# A helical minibinder against a Chloropicon SCP2 domain

The starting design is a 64-residue minibinder that lays its second helix across a largely nonpolar patch of an SCP2 domain-containing protein from Chloropicon.

Target, possibly one domain of the full protein: MAASTELLKGLEKALESQGEKLVKMFKGVALFKIDGKTFLLDLKNGKGKIHFDRTDDPKPDVTLTMSDDVFVKLASGKLQPQMAFIQGKLKISGNIALSMKLTPVLKAAQPKASL

Starting binder: MPEDDRDLREIAREIKERIRNAPPPQRRIRIRRVREFIRAFERSGDKDEAVRLFVRLLRRVEAD

Predicted starting complex, target first:
């Protein structure tokens, strides 16, 4: 069982409870490619949505490719996107500035991140 | 104040010169990736923030 699976469950719960806040924080669409798995995080409008069965509807503003371990480190704040890119652990395509806003969004998915 | 930006660019030049003179191969690759990241950031972000980010990233590469 990959640690990213628990993060995705937490993110779905965060969308139910605080999705509008996350949309205001990110204002975009991110496609994640994690060890061959994909999901589309739509935080452009409304309360947001996660799509596991598509990669381009809505069209992503940024696409991020990484390992499961890197995803967990980004979500916990142990690794910043800019450093992961520089270390060759993260590939970013599209709106790179938007990728820098992902850490607070992913931290909201962690069980201990609720306030 | 624009003075902070001007100071930061000089600091960045000094760091790049130190690293360029005798770098391990790994640092040369990381400097290239810093430049790639900053160039992309400038296209989609604030140019003044890009200078500050550039210095910050160069310092991290030098410390590594």
């Amino acid at each position: 069982m990959a640690a990213s699976t628990e993060l995705l469950k937490g993110l779905e719960k965060a969308l139910e409870s605080q999705g509008e806040k996350l949309v205001k924080m990110f204002k975009g669409v991110a496609l994640f490619k994690i060890d061959g798995k994909t999901f589309l995080l739509d935080l452009k409008n409304g309360k947001g949505k996660i799509h596991f069965d598509r990669t381009d509807d809505p069209k992503p503003d940024v696409t991020l490719t990484m390992s499961d371990d890197v995803f967990v480190k980004l979500a916990s704040g142990k690794l910043q996107p800019q450093m992961a890119f520089i270390q060759g652990k993260l590939k970013i395509s599209g709106n790179i500035a938007l990728s820098m806003k992902l850490t607070p969004v992913l931290k909201a998915a962690q069980p201990k991140a609720s306030l | 104040m624009p003075e902070d930006d001007r100071d930061l660019r000089e600091i960045a030049r000094e760091i790049k010169e130190r690293i360029r003179n005798a770098p391990p191969p790994q640092r040369r690759i990381r400097i290239r990736r810093v430049r790639e990241f900053i160039r992309a950031f400038e296209r989609s972000g604030d140019k003044d923030e890009a200078v500050r980010l550039f210095v910050r990233l160069l310092r991290r590469v030098e410390a590594d």

Binder R30, R33 and V34 rest on the target's I86, while binder F37 sits among Q82, F85, I96 and M100. The third helix adds contacts with Q82, M83, I86 and M100. Throughout, residues numbered 80 and above are the target's, and all mutations are the binder's. Every structure and outcome here is computed, and no binding has been measured.

## Helix 2 and its neighbour, helix 1

Trial 1: What does R30H/A40G do in helix 2?

Prediction: Predicted affinity rises. H30 keeps arginine's contact with the target's I86 and adds a hydrogen bond to its backbone, while G40 only grazes I96, where alanine packed. The binder shifts, bringing I11 and I15 of helix 1 onto the target as L53 and L57 of helix 3 lose contact. Neither mutation can be credited alone, and both are carried forward.

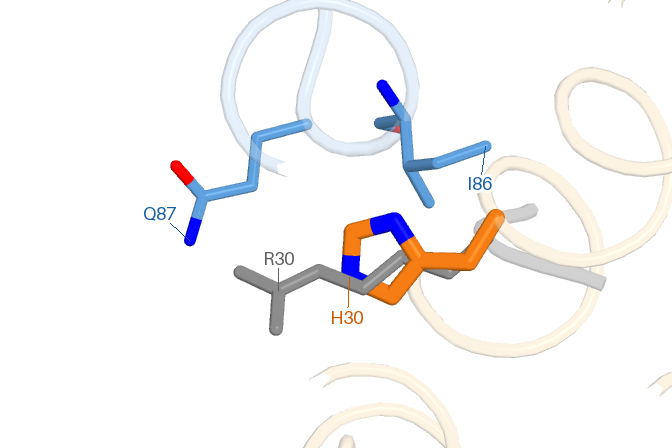
R30H near target I86 and Q87, with the old side chain gray, the new one orange and target residues blue. Here and below, any dashes link polar atoms that lie close in one sampled model; the text follows the consensus of the predictions, so the two can differ.

Trial 2: Does R18A, in helix 1, matter?

Prediction: Predicted affinity holds about level. Alanine touches the target's M83 as arginine did, suggesting that the long, charged side chain adds little. R18 stays.

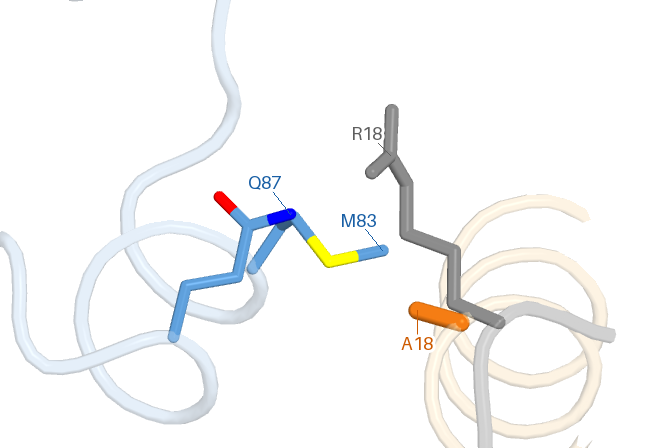
R18A beside target M83 and Q87.

Trial 3: How does R33Q/S44A fare in helix 2?

Prediction: The variant is far less likely to bind, by the model, which cannot place it with confidence. R33 lay against the target's I86 and G88 and hydrogen-bonded to the Q87 backbone, whereas S44 only brushed N95 and A97. Losing arginine's reach is a plausible cause, though the pair leaves that unproven.

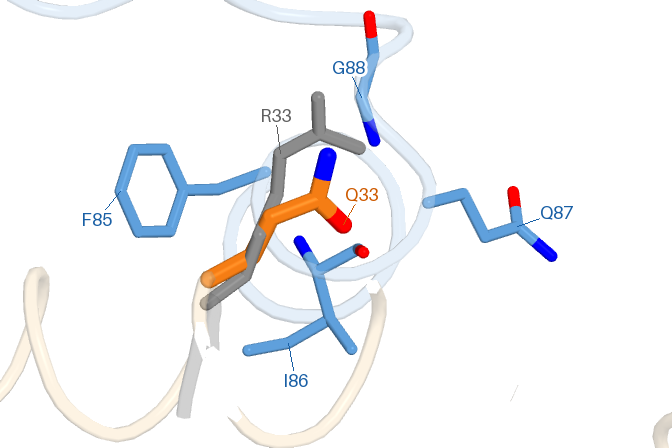
R33Q, overlaid on the earlier pose, with target F85, I86, Q87 and G88.

Trial 4: What follows from I15V in helix 1?

Prediction: Predicted affinity falls. Isoleucine spans the target's Q82, M83 and I86, but valine, a carbon shorter, misses Q82. The extra reach probably helps fill this spot, and I15 remains.

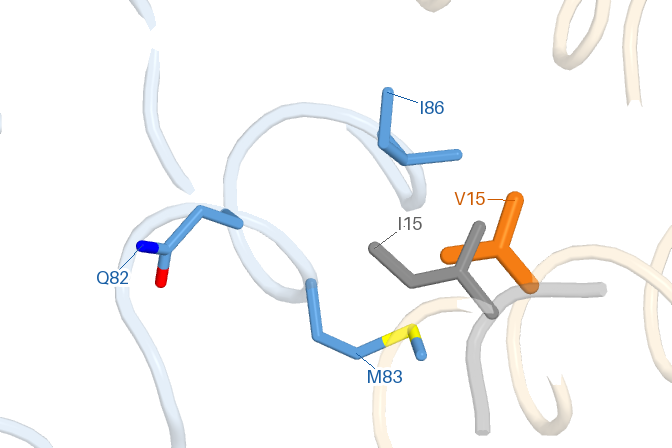
I15V with target Q82, M83 and I86.

Trial 5: And E3D, near the N-terminus?

Prediction: It comes out about even in the prediction. The shorter aspartate gives up glutamate's salt bridge to the target's K107, so that peripheral pairing seems dispensable. E3 is retained.

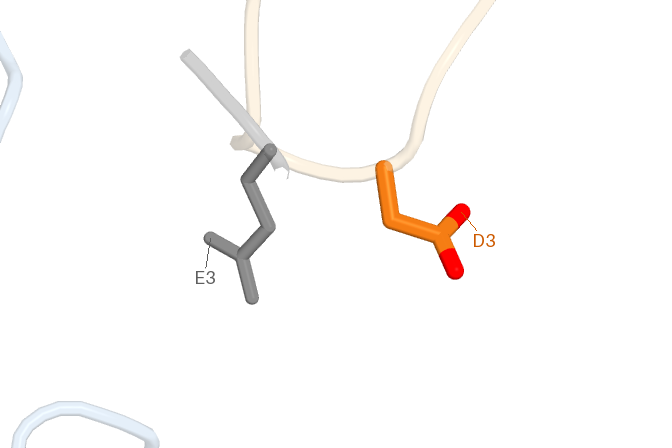
E3D, with the old binder overlaid on the new pose and no target residue near enough to draw.

## Helix 2 along the nonpolar patch

Trial 6: What happens with E36K/F41N?

Prediction: Predicted affinity is far lower, and no reliable placement emerges. E36 leaned on the target's F85, and F41 covered I96, A97 and M100. Polar asparagine should suit that greasy surface poorly, but the charge reversal at 36 may also contribute.

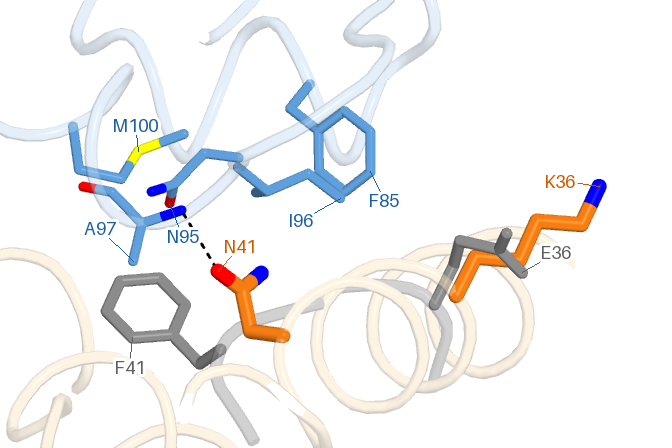
E36K/F41N with target F85, N95, I96, A97 and M100.

Trial 7: What is the effect of G40Y?

Prediction: The variant comes out behind in the prediction, with its position on the target uncertain. G40 lies just within reach of the target's I96, and a tyrosine ring may not fit so close to that surface. Glycine stays.

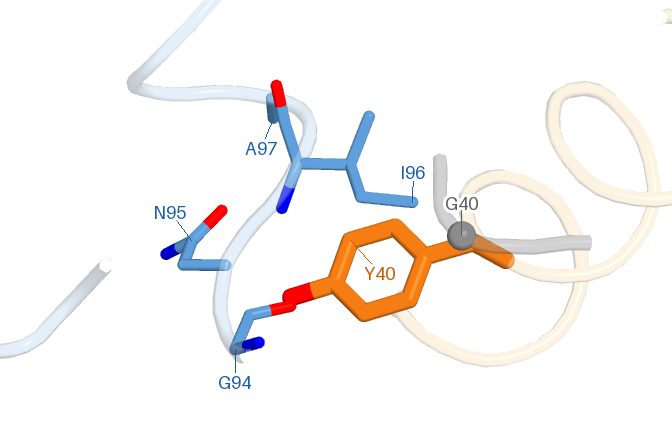
G40Y beside target G94, N95, I96 and A97.

Trial 8: Where does R33T/E36M leave the design?

Prediction: Far behind in the prediction, without a dependable binding arrangement. Short, branched threonine is unlikely to reproduce arginine's contacts along the target's I86 to G88, and methionine replaces the glutamate against F85. Each position has now changed in two unfavourable pairs, but neither alone.

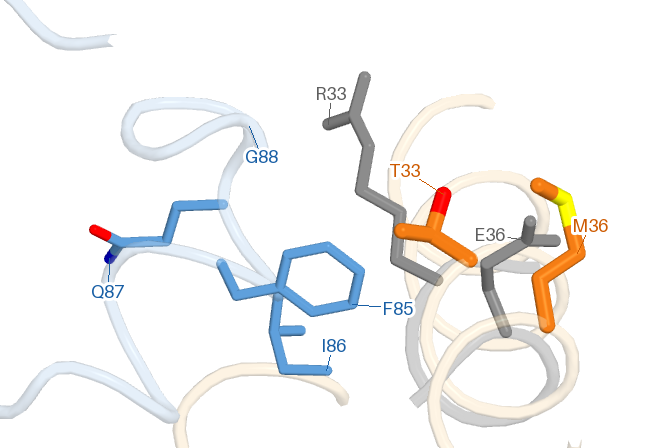
R33T/E36M, overlaid on the earlier pose, with target F85, I86, Q87 and G88.

## Around the target's M83 and M100

Trial 9: Does E14D, in helix 1, make a difference?

Prediction: Predicted affinity is essentially unchanged. Both acids merely skim the target's M83, so shortening the side chain alters little. E14 stays.

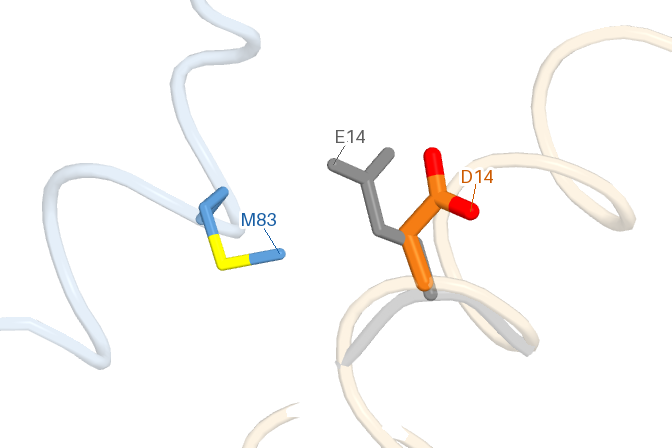
E14D next to target M83.

Trial 10: What about R18S, one turn along?

Prediction: The variant is about as likely to bind, by the model. Serine still touches the target's M83, although binder H30 loses its hydrogen bond to I86. Like alanine, it suggests that position 18 needs no positive charge. It is not adopted.

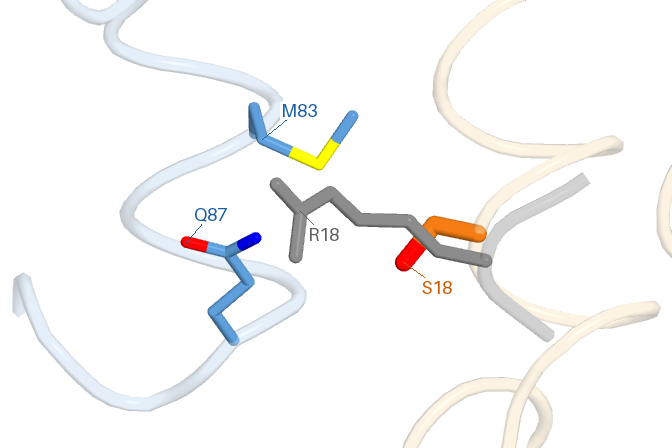
R18S near target M83 and Q87.

Trial 11: How does F41L play out in helix 2?

Prediction: Predicted affinity rises sharply. Leucine covers the same target residues as phenylalanine: I96, A97 and M100. Binder S44 gains hydrogen bonds to N95 and the I96 backbone, and R33 meets F85, while D46 leaves A97. A smaller, still nonpolar side chain may let the helix settle more snugly. L41 is carried forward.

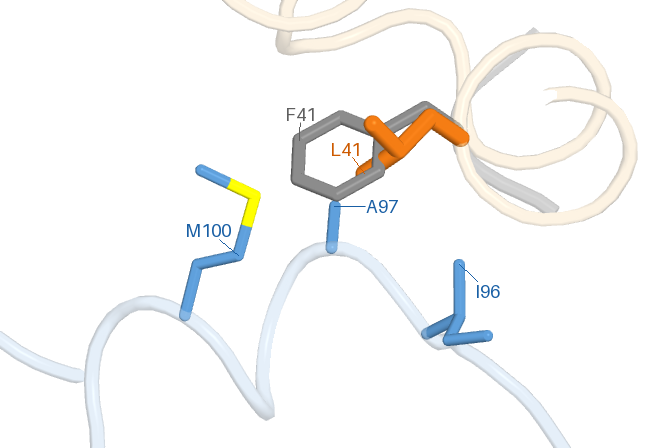
F41L against target I96, A97 and M100.

Trial 12: What comes of R33K/F37D?

Prediction: Predicted affinity falls steeply, and the model finds no convincing way to seat the binder. F37 was nestled among the target's Q82, F85, I96 and M100, where burying an aspartate should be costly. Lysine keeps the charge of R33 but may not match its contacts with F85, I86 and G88. The two effects cannot be separated.

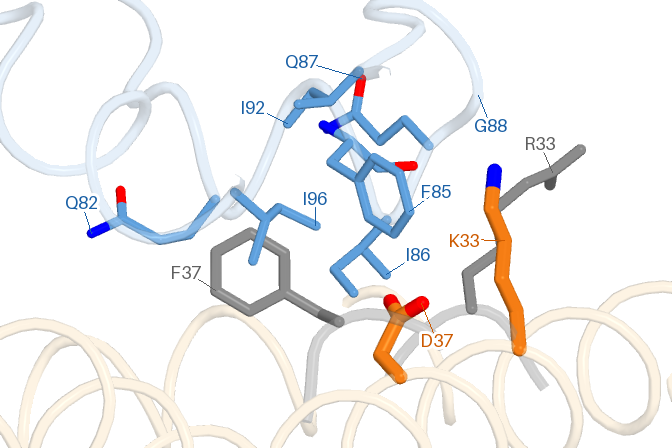
R33K/F37D, overlaid on the earlier pose, with target Q82, F85, I86, Q87, G88, I92 and I96.

## The rim and centre of the interface

Trial 13: What does D7K do in helix 1?

Prediction: The design is more likely to bind, by the model. Aspartate had no lasting contact, whereas the longer lysine reaches the target's Q80. Binder D46 gains a salt bridge to K101 and contact with A97, and F54 meets M100, though S44 loses its hydrogen bonds. The benefit may therefore be partly indirect. K7 joins the best design so far.

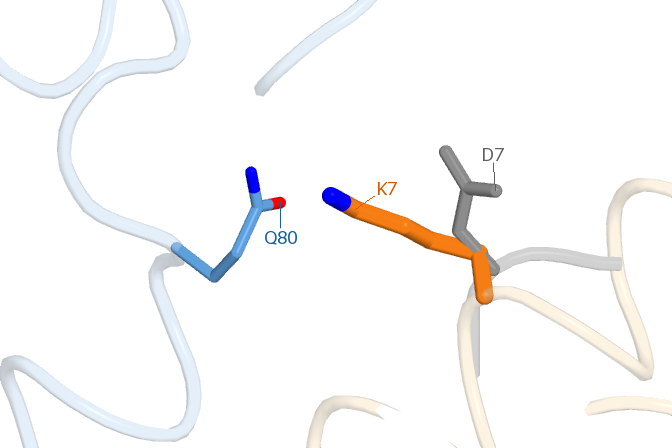
D7K beside target Q80.

Trial 14: How does E14D fare with L41 and K7 in place?

Prediction: This time predicted affinity is lower. Either acid still only skims the target's M83, so the local contact offers no explanation. Elsewhere, binder L8 and F54 leave M100, and the D46 salt bridge breaks. A mutation that is neutral in one design can be costly in another, and E14 stays.

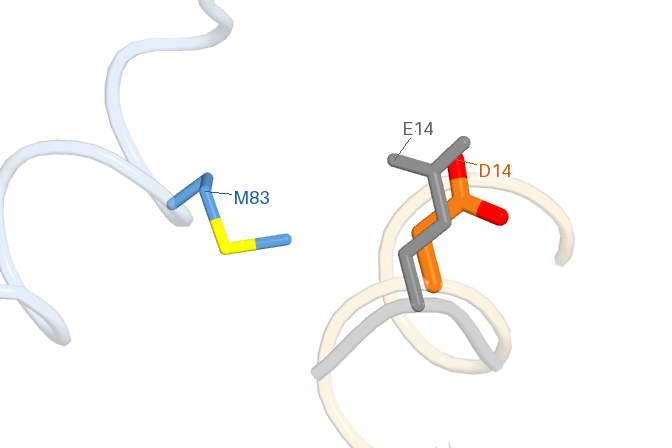
E14D with target M83.

Trial 15: What about E36S/V51W, in helices 2 and 3?

Prediction: The pair comes out far behind in the prediction. Serine keeps only a trace of glutamate's contact with the target's F85. Tryptophan presses on M100, which valine hardly reached, while binder L41 loses M100 and D46 loses A97 and K101. Crowding by the large ring, thinner cover on F85, or both could be responsible.

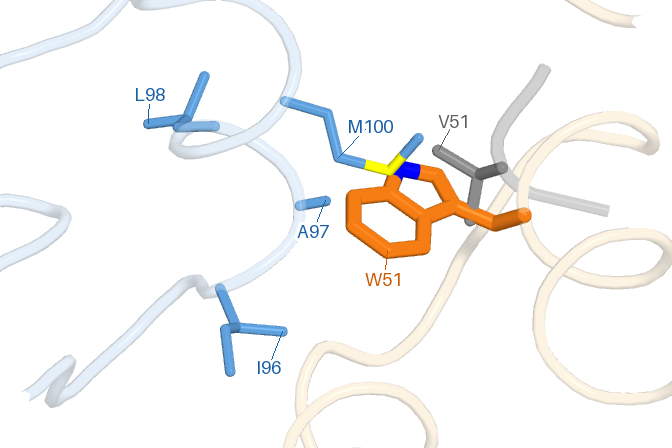
V51W near target I96, A97, L98 and M100.

Trial 16: What results from R18L/D48S, in helix 1 and a loop?

Prediction: Predicted affinity is higher. Residue 18 now rests on the target's Q87, as arginine or leucine, and neither version of residue 48 makes steady contact. Binder R33 moves its backbone hydrogen bond from F85 to I86, and the D46 salt bridge goes. These contacts do not clearly explain the gain or assign it to either mutation. Both are kept.

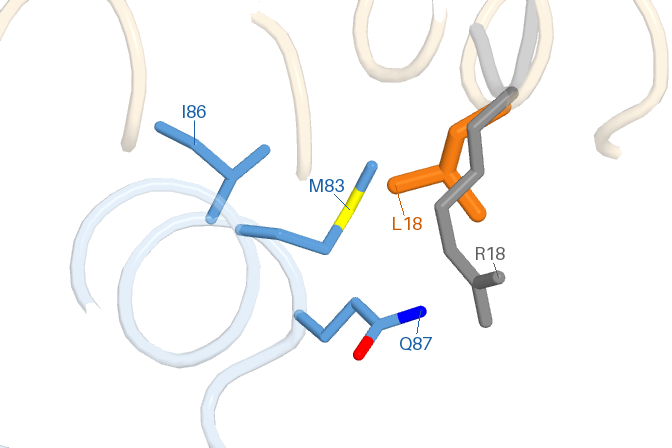
R18L with target M83, I86 and Q87.

Trial 17: What happens with F37W, in the middle of helix 2?

Prediction: Predicted affinity falls a long way. Tryptophan retains phenylalanine's target partners and adds I92, and binder S44 regains hydrogen bonds, but L8 and F54 come off M100. The larger ring probably disturbs the surrounding packing, so F37 stays.

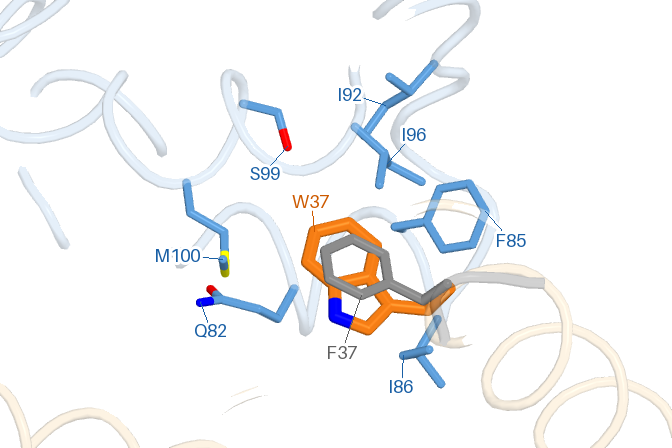
F37W among target Q82, F85, I86, I92, I96, S99 and M100.

## The whole interface

The best design overall comes from trial 16 and carries D7K/R18L/R30H/A40G/F41L/D48S. Its predicted affinity is far higher than that of the start, and its interface is modelled with confidence.

Final binder: MPEDDRKLREIAREIKELIRNAPPPQRRIHIRRVREFIRGLERSGDKSEAVRLFVRLLRRVEAD

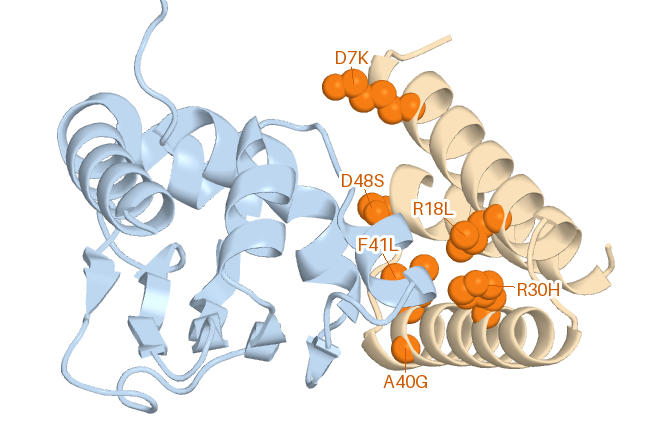
The final complex, with the target pale blue, the binder pale orange and side chains that differ from the start as orange spheres.

What does this target want from a binder?

The predictions favor closely fitted nonpolar side chains at the centre: phenylalanine at 37 among the target's Q82, F85, I96 and M100, and leucine at 41 over I96, A97 and M100. Binder L8 and F54 also cover M100, while I15 and V34 cover I86, with isoleucine preferred to valine at 15.

Beside this core, they favor keeping H30 and R33, which hydrogen-bond to the target's I86 backbone, and E36 against F85, though none was changed alone. At the rim, lysine is preferred at 7 and glutamate at 14. Position 18 tolerates several side chains, with leucine favored in combination with S48.

The predictions argue against larger rings at 37 and 41 and against tyrosine at 40. Paired mutations also cast doubt on tryptophan at 51 and on polar residues at 37 or 41. Fit appears to matter more than added contact.